Side-chain substitutions in a minibinder for an SRPBCC family protein

The starting design is a 92-residue minibinder with four helices, and its target is an SRPBCC family protein from Phenylobacterium. How the starting design sits on the target is uncertain: it cannot be placed reliably enough to say which residues touch. Nothing here was measured in a laboratory; all structures and binding effects are computed predictions.

Target sequence: MSKPMPVLKRSLEIDAPPGEVWRVLTNPELVREWASAYLDGISIRTSWREGDKITWKAPDGVTRSCGTVAAFKPERLLRLDYPDDPRGPFSDIFEIAANGNDRTTRLEFTTGPLAEVDLAALEGPTDEAIREIKSLAEESAQIHGVR

Starting binder sequence: SSNLTPAQKREAIREVVERAVQIKRADPGMRNFRVLIKILRMGAGKGLGEDDIYEAALQFVKIAGEEQKTMTPEEAEEEAAFLWDRFQIAHN

Predicted starting complex, target first:
Amino acid sequence: MSKPMPVLKRSLEIDAPPGEVWRVLTNPELVREWASAYLDGISIRTSWREGDKITWKAPDGVTRSCGTVAAFKPERLLRLDYPDDPRGPFSDIFEIAANGNDRTTRLEFTTGPLAEVDLAALEGPTDEAIREIKSLAEESAQIHGVR
Amino acid sequence: SSNLTPAQKREAIREVVERAVQIKRADPGMRNFRVLIKILRMGAGKGLGEDDIYEAALQFVKIAGEEQKTMTPEEAEEEAAFLWDRFQIAHN
């Protein structure tokens, strides 16, 4: 059997309800903030319908990546597939679970499978992106709480 | 809050802008959208309404744009309006 290529996994606790985390993962203006860790100013264009196209565009309008919404389960699961990526097919998977009384959230992020060199290049940007997701969700929860 | 005098509103705006500028000076790479979020939190905590928070955001963008030599005052007005519109879309 061929050796499976590895994945990059990260897990973090977020002091915000699952709905706020979901908003940060799916609202294009919020996505731009954390996805900029990978390419400054990058934006996502999608309907969020399962099976529909995703395009990632640089600020100059150039398409940098195309994918598919493989799963869209509000406040539980977001899966994006990139079957034609030059590095080989891979997925981004965001798993969300409410902790305790729905005031906090556990987020698990998986990307891959990819070659080890490609995953190594993603470690720094991914750590920055998930830190931004946490900050945005916690700040958003505070904004909605004061309104 | 509904009970701030005009002078109290002006002082609160000044304090929010000073803090936002300090934040940007300490981390020039922080995106202005993120500083806007902090301005909103600080302004709400001081009892400012949306119009006053927008004024604080505008003053911040003008000061930061000048200090970083990234935009004119006219460009800062456009940037502030753009950031405010993005915030409304992101949180409504």
């Amino acid at each position: 059997m061929s050796k499976p290529m590895p994945v990059l996994k990260r897990s973090l606790e977020i002091d915000a309800p699952p709905g706020e985390v979901w908003r940060v993962l799916t609202n294009p203006e919020l996505v731009r903030e954390w996805a900029s860790a990978y390419l400054d100013g990058i934006s996502i264009r999608t309907s969020w319908r399962e099976g529909d196209k995703i395009t990632w565009k640089a600020p100059d309008g150039v398409t940098r990546s195309c994918g598919t919404v493989a799963a869209f389960k509000p406040e539980r699961l977001l899966r994006l597939d990139y079957p034609d990526d030059p590095r080989g097919p891979f997925s981004d998977i965001f798993e969300i679970a409410a902790n305790g009384n729905d005031r906090t959230t556990r987020l698990e992020f998986t990307t891959g499978p990819l070659a080890e060199v490609d995953l190594a290049a993603l470690e720094g940007p991914t750590d920055e992106a998930i830190r931004e997701i946490k900050s945005l969700a916690e700040e958003s929860a505070q904004i909605h709480g004061v309104r | 809050s509904s009970n701030l005098t005009p002078a109290q509103k002006r002082e609160a705006i000044r304090e929010v802008v000073e803090r936002a500028v300090q934040i940007k000076r300490a981390d020039p790479g922080m995106r202005n959208f993120r500083v806007l979020i902090k301005i909103l939190r600080m302004g709400a905590g001081k009892g400012l309404g949306e119009d006053d928070i927008y004024e604080a955001a505008l003053q911040f963008v003008k000061i930061a744009g000048e200090e970083q030599k990234t935009m004119t005052p006219e460009e800062a007005e456009e940037e502030a309006a753009f950031l405010w519109d993005r915030f409304q879309i992101a949180h409504n």

Each design makes one substitution in the reference, meaning the best binder so far, and is compared with it. The starting design is the first reference.

1. A90Y puts a large aromatic side chain in place of an alanine in binder helix 4, whose contacts are unknown. True or false: A90Y weakens binding to the target. Prediction: true, it makes a weaker binder. The variant has no dependable placement either. Tyrosine may be too bulky here, but no contacts are available to confirm that.

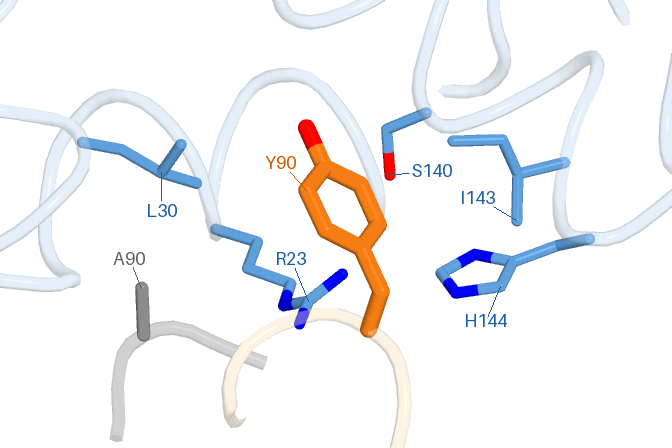
A90Y near target R23, L30, S140, I143 and H144, with the old binder laid onto the new pose, the old side chain gray, the new one orange and target residues blue. The close-ups each come from a single predicted structure, whose polar contacts are dashed; a bond that most other predictions lack is treated as absent in the text.

2. R31M replaces an arginine in a binder loop, with no known partner on the target, by an uncharged methionine. Does it give the target a stronger partner than the reference? Prediction: no, a weaker one. The binder's position stays uncertain. Methionine keeps much of arginine's length and flexibility, so the missing charge is a possible cause.

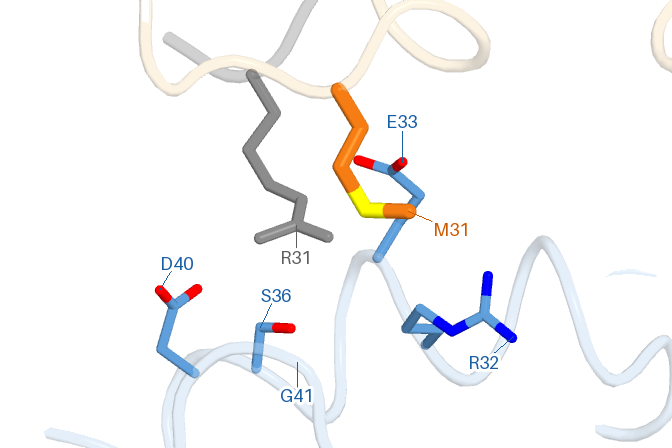
R31M with target R32, E33, S36, D40 and G41.

3. R34N shortens and neutralizes an arginine in binder helix 2, for which no contacts can be assigned. Does it reduce the binder's affinity for the target? Prediction: yes, it reduces it. No clear interface emerges to explain why. Asparagine gives up the charge and is also a poorer helix former, and either could matter.

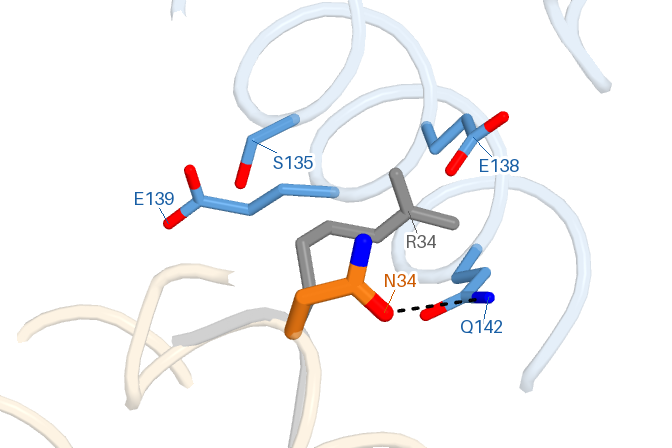
R34N near target S135, E138, E139 and Q142, with the old binder laid onto the new pose.

4. R31L exchanges the binder's loop arginine for a branched, hydrophobic leucine. Should it be avoided? Prediction: yes, binding drops. The complex is again unresolved, but the result resembles that for methionine and suggests that nonpolar bulk does not supply what arginine offers.

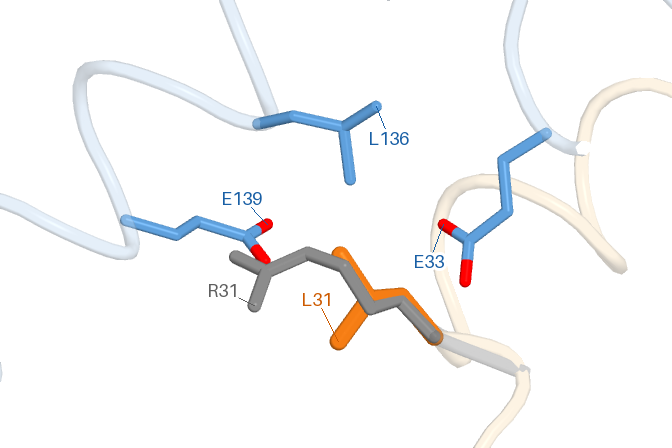
R31L near target E33, L136 and E139, with the old binder laid onto the new pose.

5. R31S puts a small, polar serine at the same binder position. True or false: R31S makes the binder weaker. Prediction: true, its hold on the target weakens. Serine's contacts cannot be read with confidence. Since serine, leucine and methionine differ in shape and polarity but all lack a positive charge, charge loss is the simplest inference.

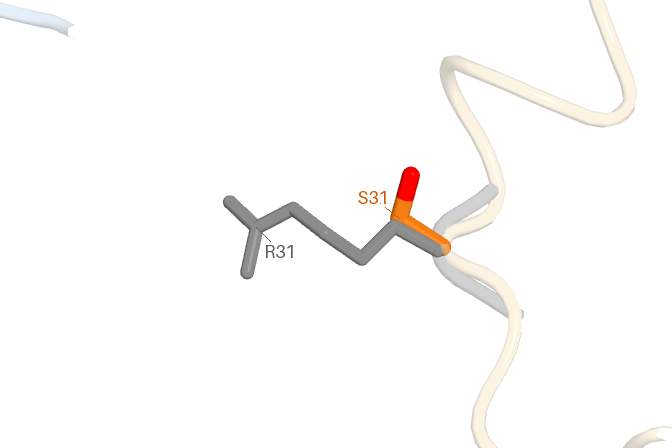
R31S with the old binder laid onto the new pose and no target residue close enough to be drawn.

6. F33N trades a phenylalanine in binder helix 2, its target neighbors unknown, for a small amide. Is this a stronger partner for the target than the reference? Prediction: no, a weaker one. The variant finds no convincing position. Removing the ring may cost packing within the binder or against the target.

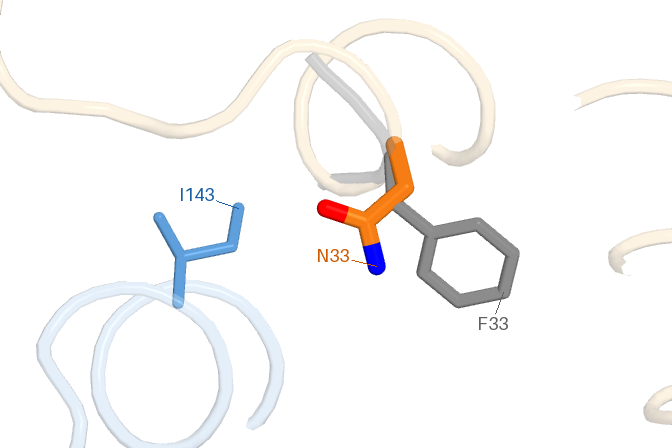
F33N near target I143, with the old binder laid onto the new pose.

7. F33W keeps that binder position aromatic and enlarges the ring system. Does it reduce affinity for the target? Prediction: yes, affinity falls. There is no reliable geometry to show why, although being aromatic does not appear to be enough.

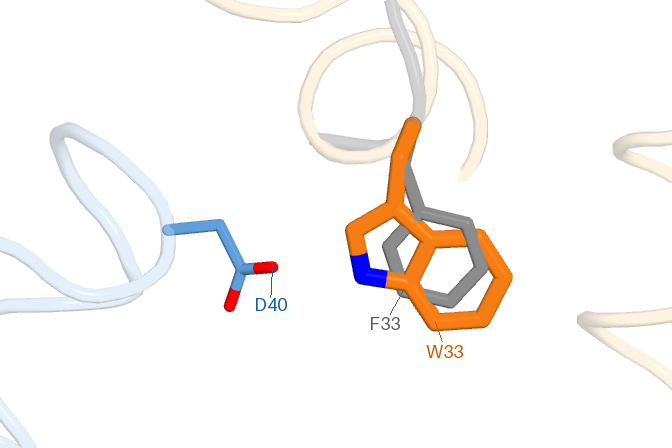
F33W near target D40, with the old binder laid onto the new pose.

8. F33M replaces the same phenylalanine with a flexible hydrophobic chain. Should this substitution be avoided? Prediction: yes, it lowers binding. The placement remains doubtful. With polar, larger and more flexible replacements all falling behind, the particular size and flat shape of phenylalanine may be what suits this position.

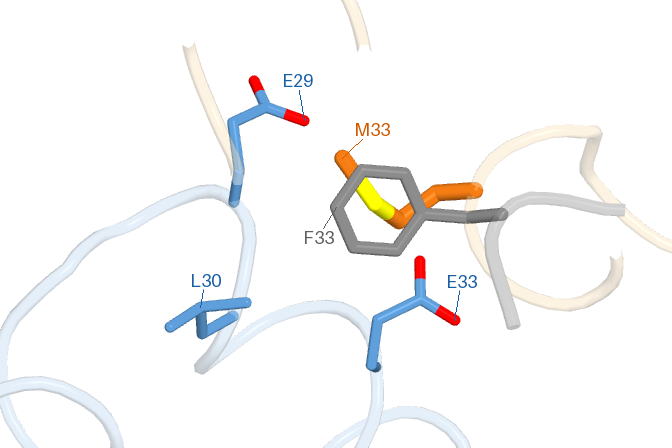
F33M with target E29, L30 and E33.

9. R86D reverses the charge of an arginine in binder helix 4 that has no established target contacts. True or false: R86D weakens binding. Prediction: true, it does. The interface is still undefined, so reversed charge, shorter reach and aspartate's poor fit to helices are all possible causes. The starting design remains the reference.

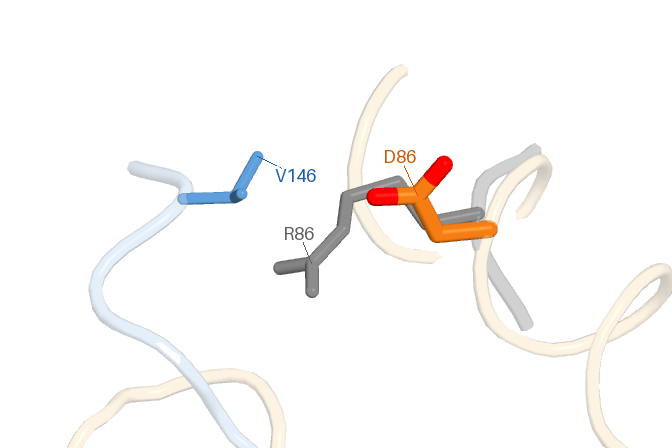
R86D near target V146, with the old binder laid onto the new pose.

10. F82Y adds a hydroxyl to a phenylalanine in binder helix 4 whose contacts are likewise unknown. Does it give the target a stronger partner than the reference? Prediction: yes, a stronger one. The binder now takes a well-defined position, with its Y82 hydrogen bonding to target R32. Tyrosine keeps the ring and adds an oxygen that can accept a hydrogen bond from arginine, which plausibly helps settle the complex. F82Y is carried forward in the new reference.

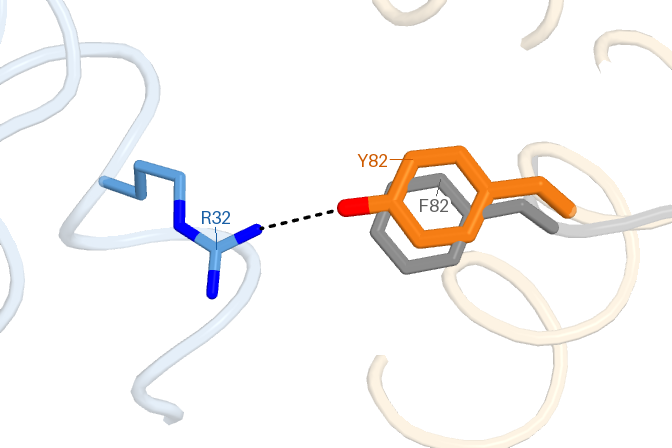
F82Y with target R32.

11. In this reference, binder R34 forms salt bridges with target E132 and E139 and rests against L136. Does R34H, which puts a short imidazole side chain there, reduce affinity? Prediction: yes, and by a large margin. The binder can no longer be placed with confidence. Histidine is mostly uncharged at neutral pH and has less reach, so it probably cannot engage the glutamates as arginine does.

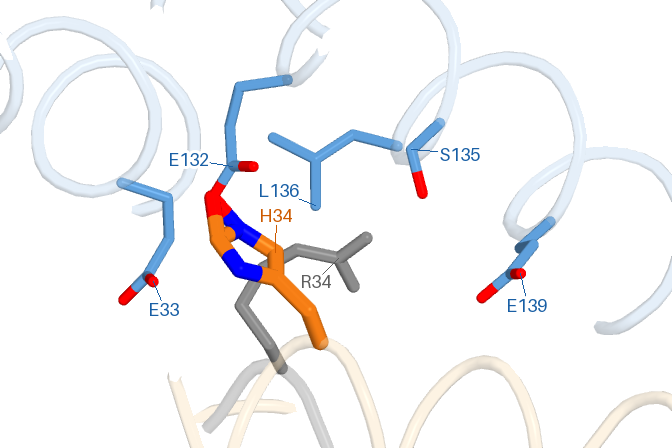
R34H with target E33, E132, S135, L136 and E139.

12. Binder R31 lies against target E33 and makes salt bridges with E33 and D40; R31Y replaces it with tyrosine. Should that be avoided? Prediction: yes, binding drops sharply. The defined interface disappears. Tyrosine can donate a hydrogen bond but offers these acidic residues no opposite charge, an explanation that also fits methionine, leucine and serine.

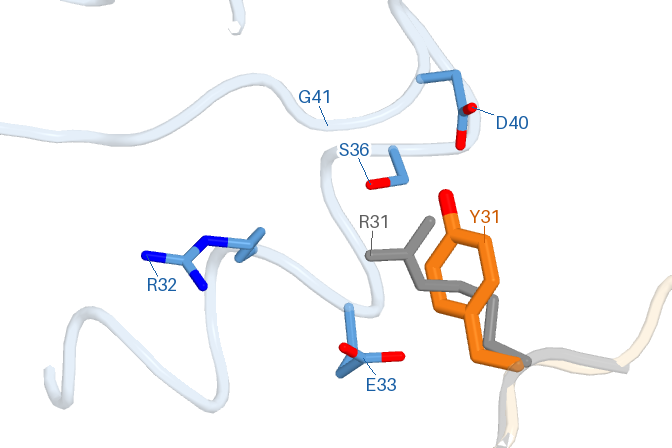
R31Y near target R32, E33, S36, D40 and G41, with the variant laid onto the earlier design's pose.

13. I89, in binder helix 4, touches target E29 and hydrogen bonds through its backbone to target N27. True or false: I89E makes a weaker binder. Prediction: true, a far weaker one. No trustworthy arrangement remains. Glutamate could in principle keep the backbone bond, so the likelier problems are lost nonpolar packing and a negative charge placed beside E29.

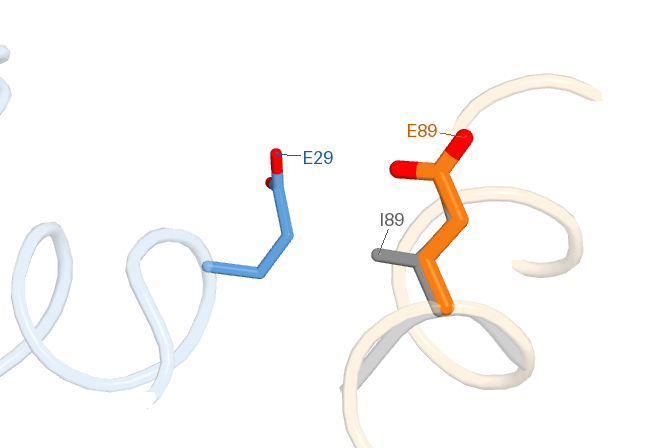
I89E near target E29, with the variant laid onto the earlier design's pose.

14. R34K puts lysine, also positively charged, in place of the binder arginine that pairs with target E132 and E139. Does the target get a stronger partner than the reference? Prediction: no, a much weaker one. The binder's placement becomes uncertain even though the charge is kept. Arginine's broad guanidinium group can donate hydrogen bonds across a wider span than lysine's single amine, which may be what bridging these glutamates requires.

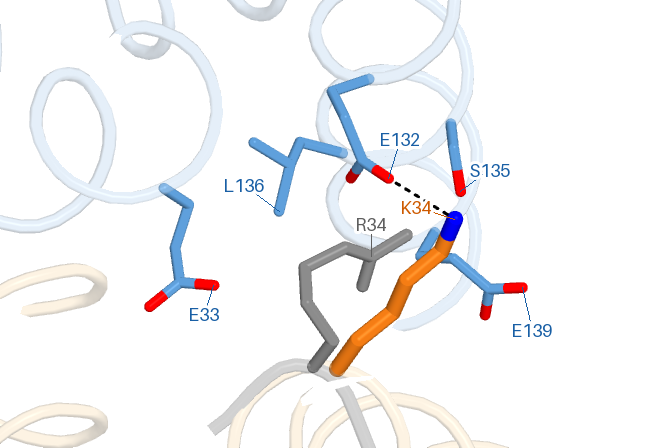
R34K with target E33, E132, S135, L136 and E139.

15. L40, in binder helix 2, makes no consistent contact with the target. Does L40Y reduce the binder's affinity? Prediction: no, it raises it greatly. Y40 lies against target I143 and R147 and hydrogen bonds to R147. Elsewhere, binder E50 gains a salt bridge with R147, and the backbones of binder A90 and H91 gain hydrogen bonds to target R23 and R147, respectively. The longer, polar-tipped side chain seems to reach a surface that leucine misses, and may seat the neighboring helices better as well. L40Y joins F82Y in the reference.

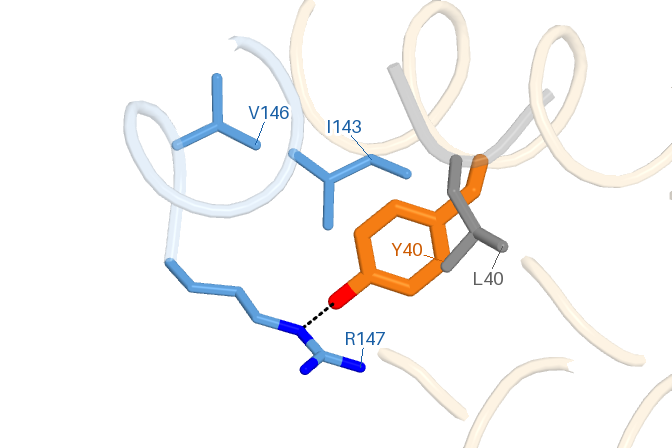
L40Y with target I143, V146 and R147.

16. Binder R34 now touches target E33 and L136, hydrogen bonds to S135 and keeps its salt bridges with E132 and E139. Should R34T be avoided? Prediction: yes, binding falls steeply. Even with Y40 present, the binder loses its clear position. Threonine is short and neutral, and the result supports the inference from asparagine, histidine and lysine that this site needs arginine's charge, reach and shape together.

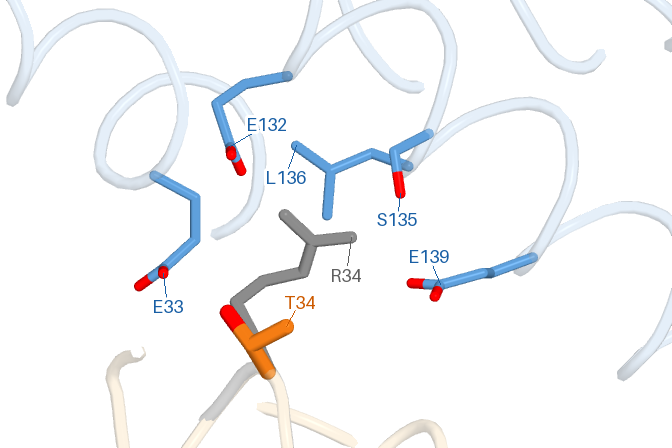
R34T near target E33, E132, S135, L136 and E139, with the variant laid onto the earlier design's pose.

17. F87, in binder helix 4, presses against target I143. True or false: F87M, which keeps the position hydrophobic, weakens binding. Prediction: true, and the loss is large. The complex is no longer well defined. A rigid ring probably gives I143 a broader, steadier surface than a flexible methionine can, and it may also brace the binder's own fold.

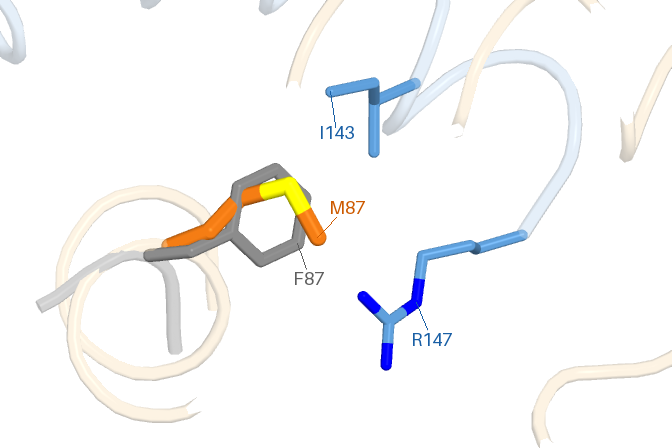
F87M with target I143 and R147.

18. H91, near the end of binder helix 4, contacts target S140 and I143, while its backbone hydrogen bonds to H144 and R147. Does H91F give the target a stronger partner than the reference? Prediction: yes, a stronger one. F91 stays against S140 and I143 and also reaches target L30. There are costs: the backbone bonds are not seen in this design, binder Y40 stops leaning on R147, and binder E50 loses its salt bridge to that residue. A better match between the nonpolar ring and the target's L30 and I143 apparently outweighs them. H91F is carried forward.

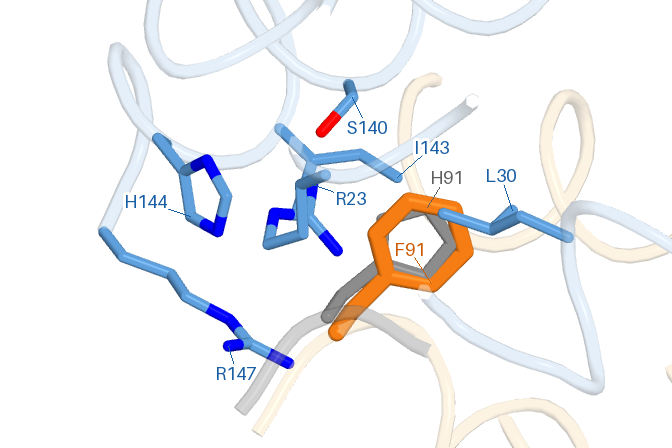
H91F with target R23, L30, S140, I143, H144 and R147.

19. R41, in binder helix 2, forms a salt bridge with target E139, hydrogen bonds to Q142 and lies along Q142 and I143. Does replacing it with isoleucine, R41I, reduce affinity? Prediction: no, it raises it. I41 gives up the polar bonds and fits against E139, Q142 and I143. Binder A44 now meets target V146, binder R31 hydrogen bonds to the backbone of target E33, and binder E50 regains its salt bridge with R147. A compact side chain may let the helix settle more snugly, and with binder R34 already pairing with E139, the lost salt bridge may be dispensable. R41I is kept.

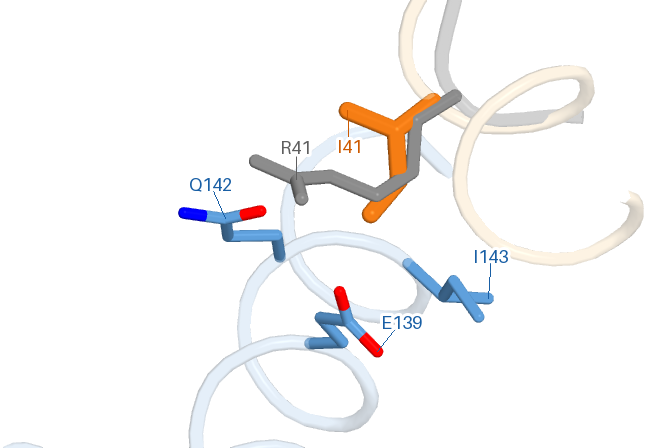
R41I with target E139, Q142 and I143.

The best design overall is L40Y/R41I/F82Y/H91F. It has a confidently modelled interface and is predicted to bind far better than the starting design.

Final binder sequence: SSNLTPAQKREAIREVVERAVQIKRADPGMRNFRVLIKIYIMGAGKGLGEDDIYEAALQFVKIAGEEQKTMTPEEAEEEAAYLWDRFQIAFN

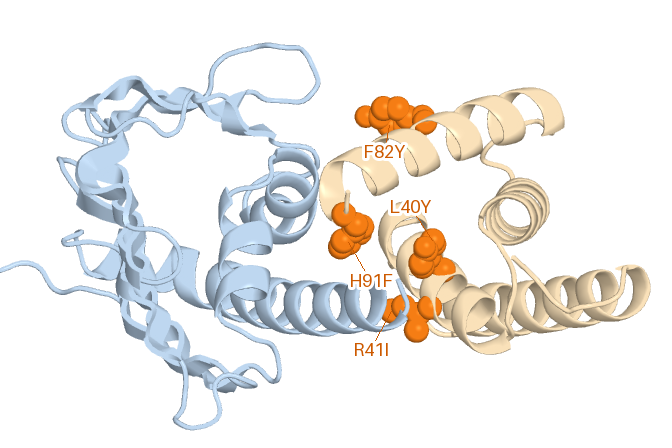
The whole final complex, with the target pale blue, the binder pale orange and the side chains that differ from the start shown as orange spheres.

What does this target want from a binder? The predictions favor positive charge opposite its acidic residues. In the final model, binder R34 pairs with target E132 and E139, binder R31 with E33, and binder R86 with E29 and E33. Arginine outperforms every alternative tried at these positions, including lysine at 34. Binder K38 also pairs with target E139, and binder E50 with target R147, although no substitution tests either.

Around target I143 and L30, the predictions favor closely fitting nonpolar side chains: isoleucine at binder position 41 and phenylalanine at 87 and 91. They also favor keeping binder F33 and I89, which rest against target E33 and E29, respectively. Where the target presents R147 and R32, they favor tyrosine at binder positions 40 and 82, each combining a ring with a hydrogen-bonding tip.

The predictions argue against replacing the binder arginines at 31 and 34, putting acidic side chains at 86 or 89 opposite target E29, or treating methionine as a stand-in for phenylalanine at 33 or 87. They also disfavor asparagine or tryptophan at 33 and tyrosine in place of the small alanine at 90. The structural reasons at 33, 86 and 90 are less secure, because those substitutions are made in a binder whose placement is uncertain. Finally, a salt bridge in a model is not by itself a reason to keep a residue: binder R34 and R41 each reach target E139, yet predicted binding depends heavily on the first and improves when the second becomes isoleucine.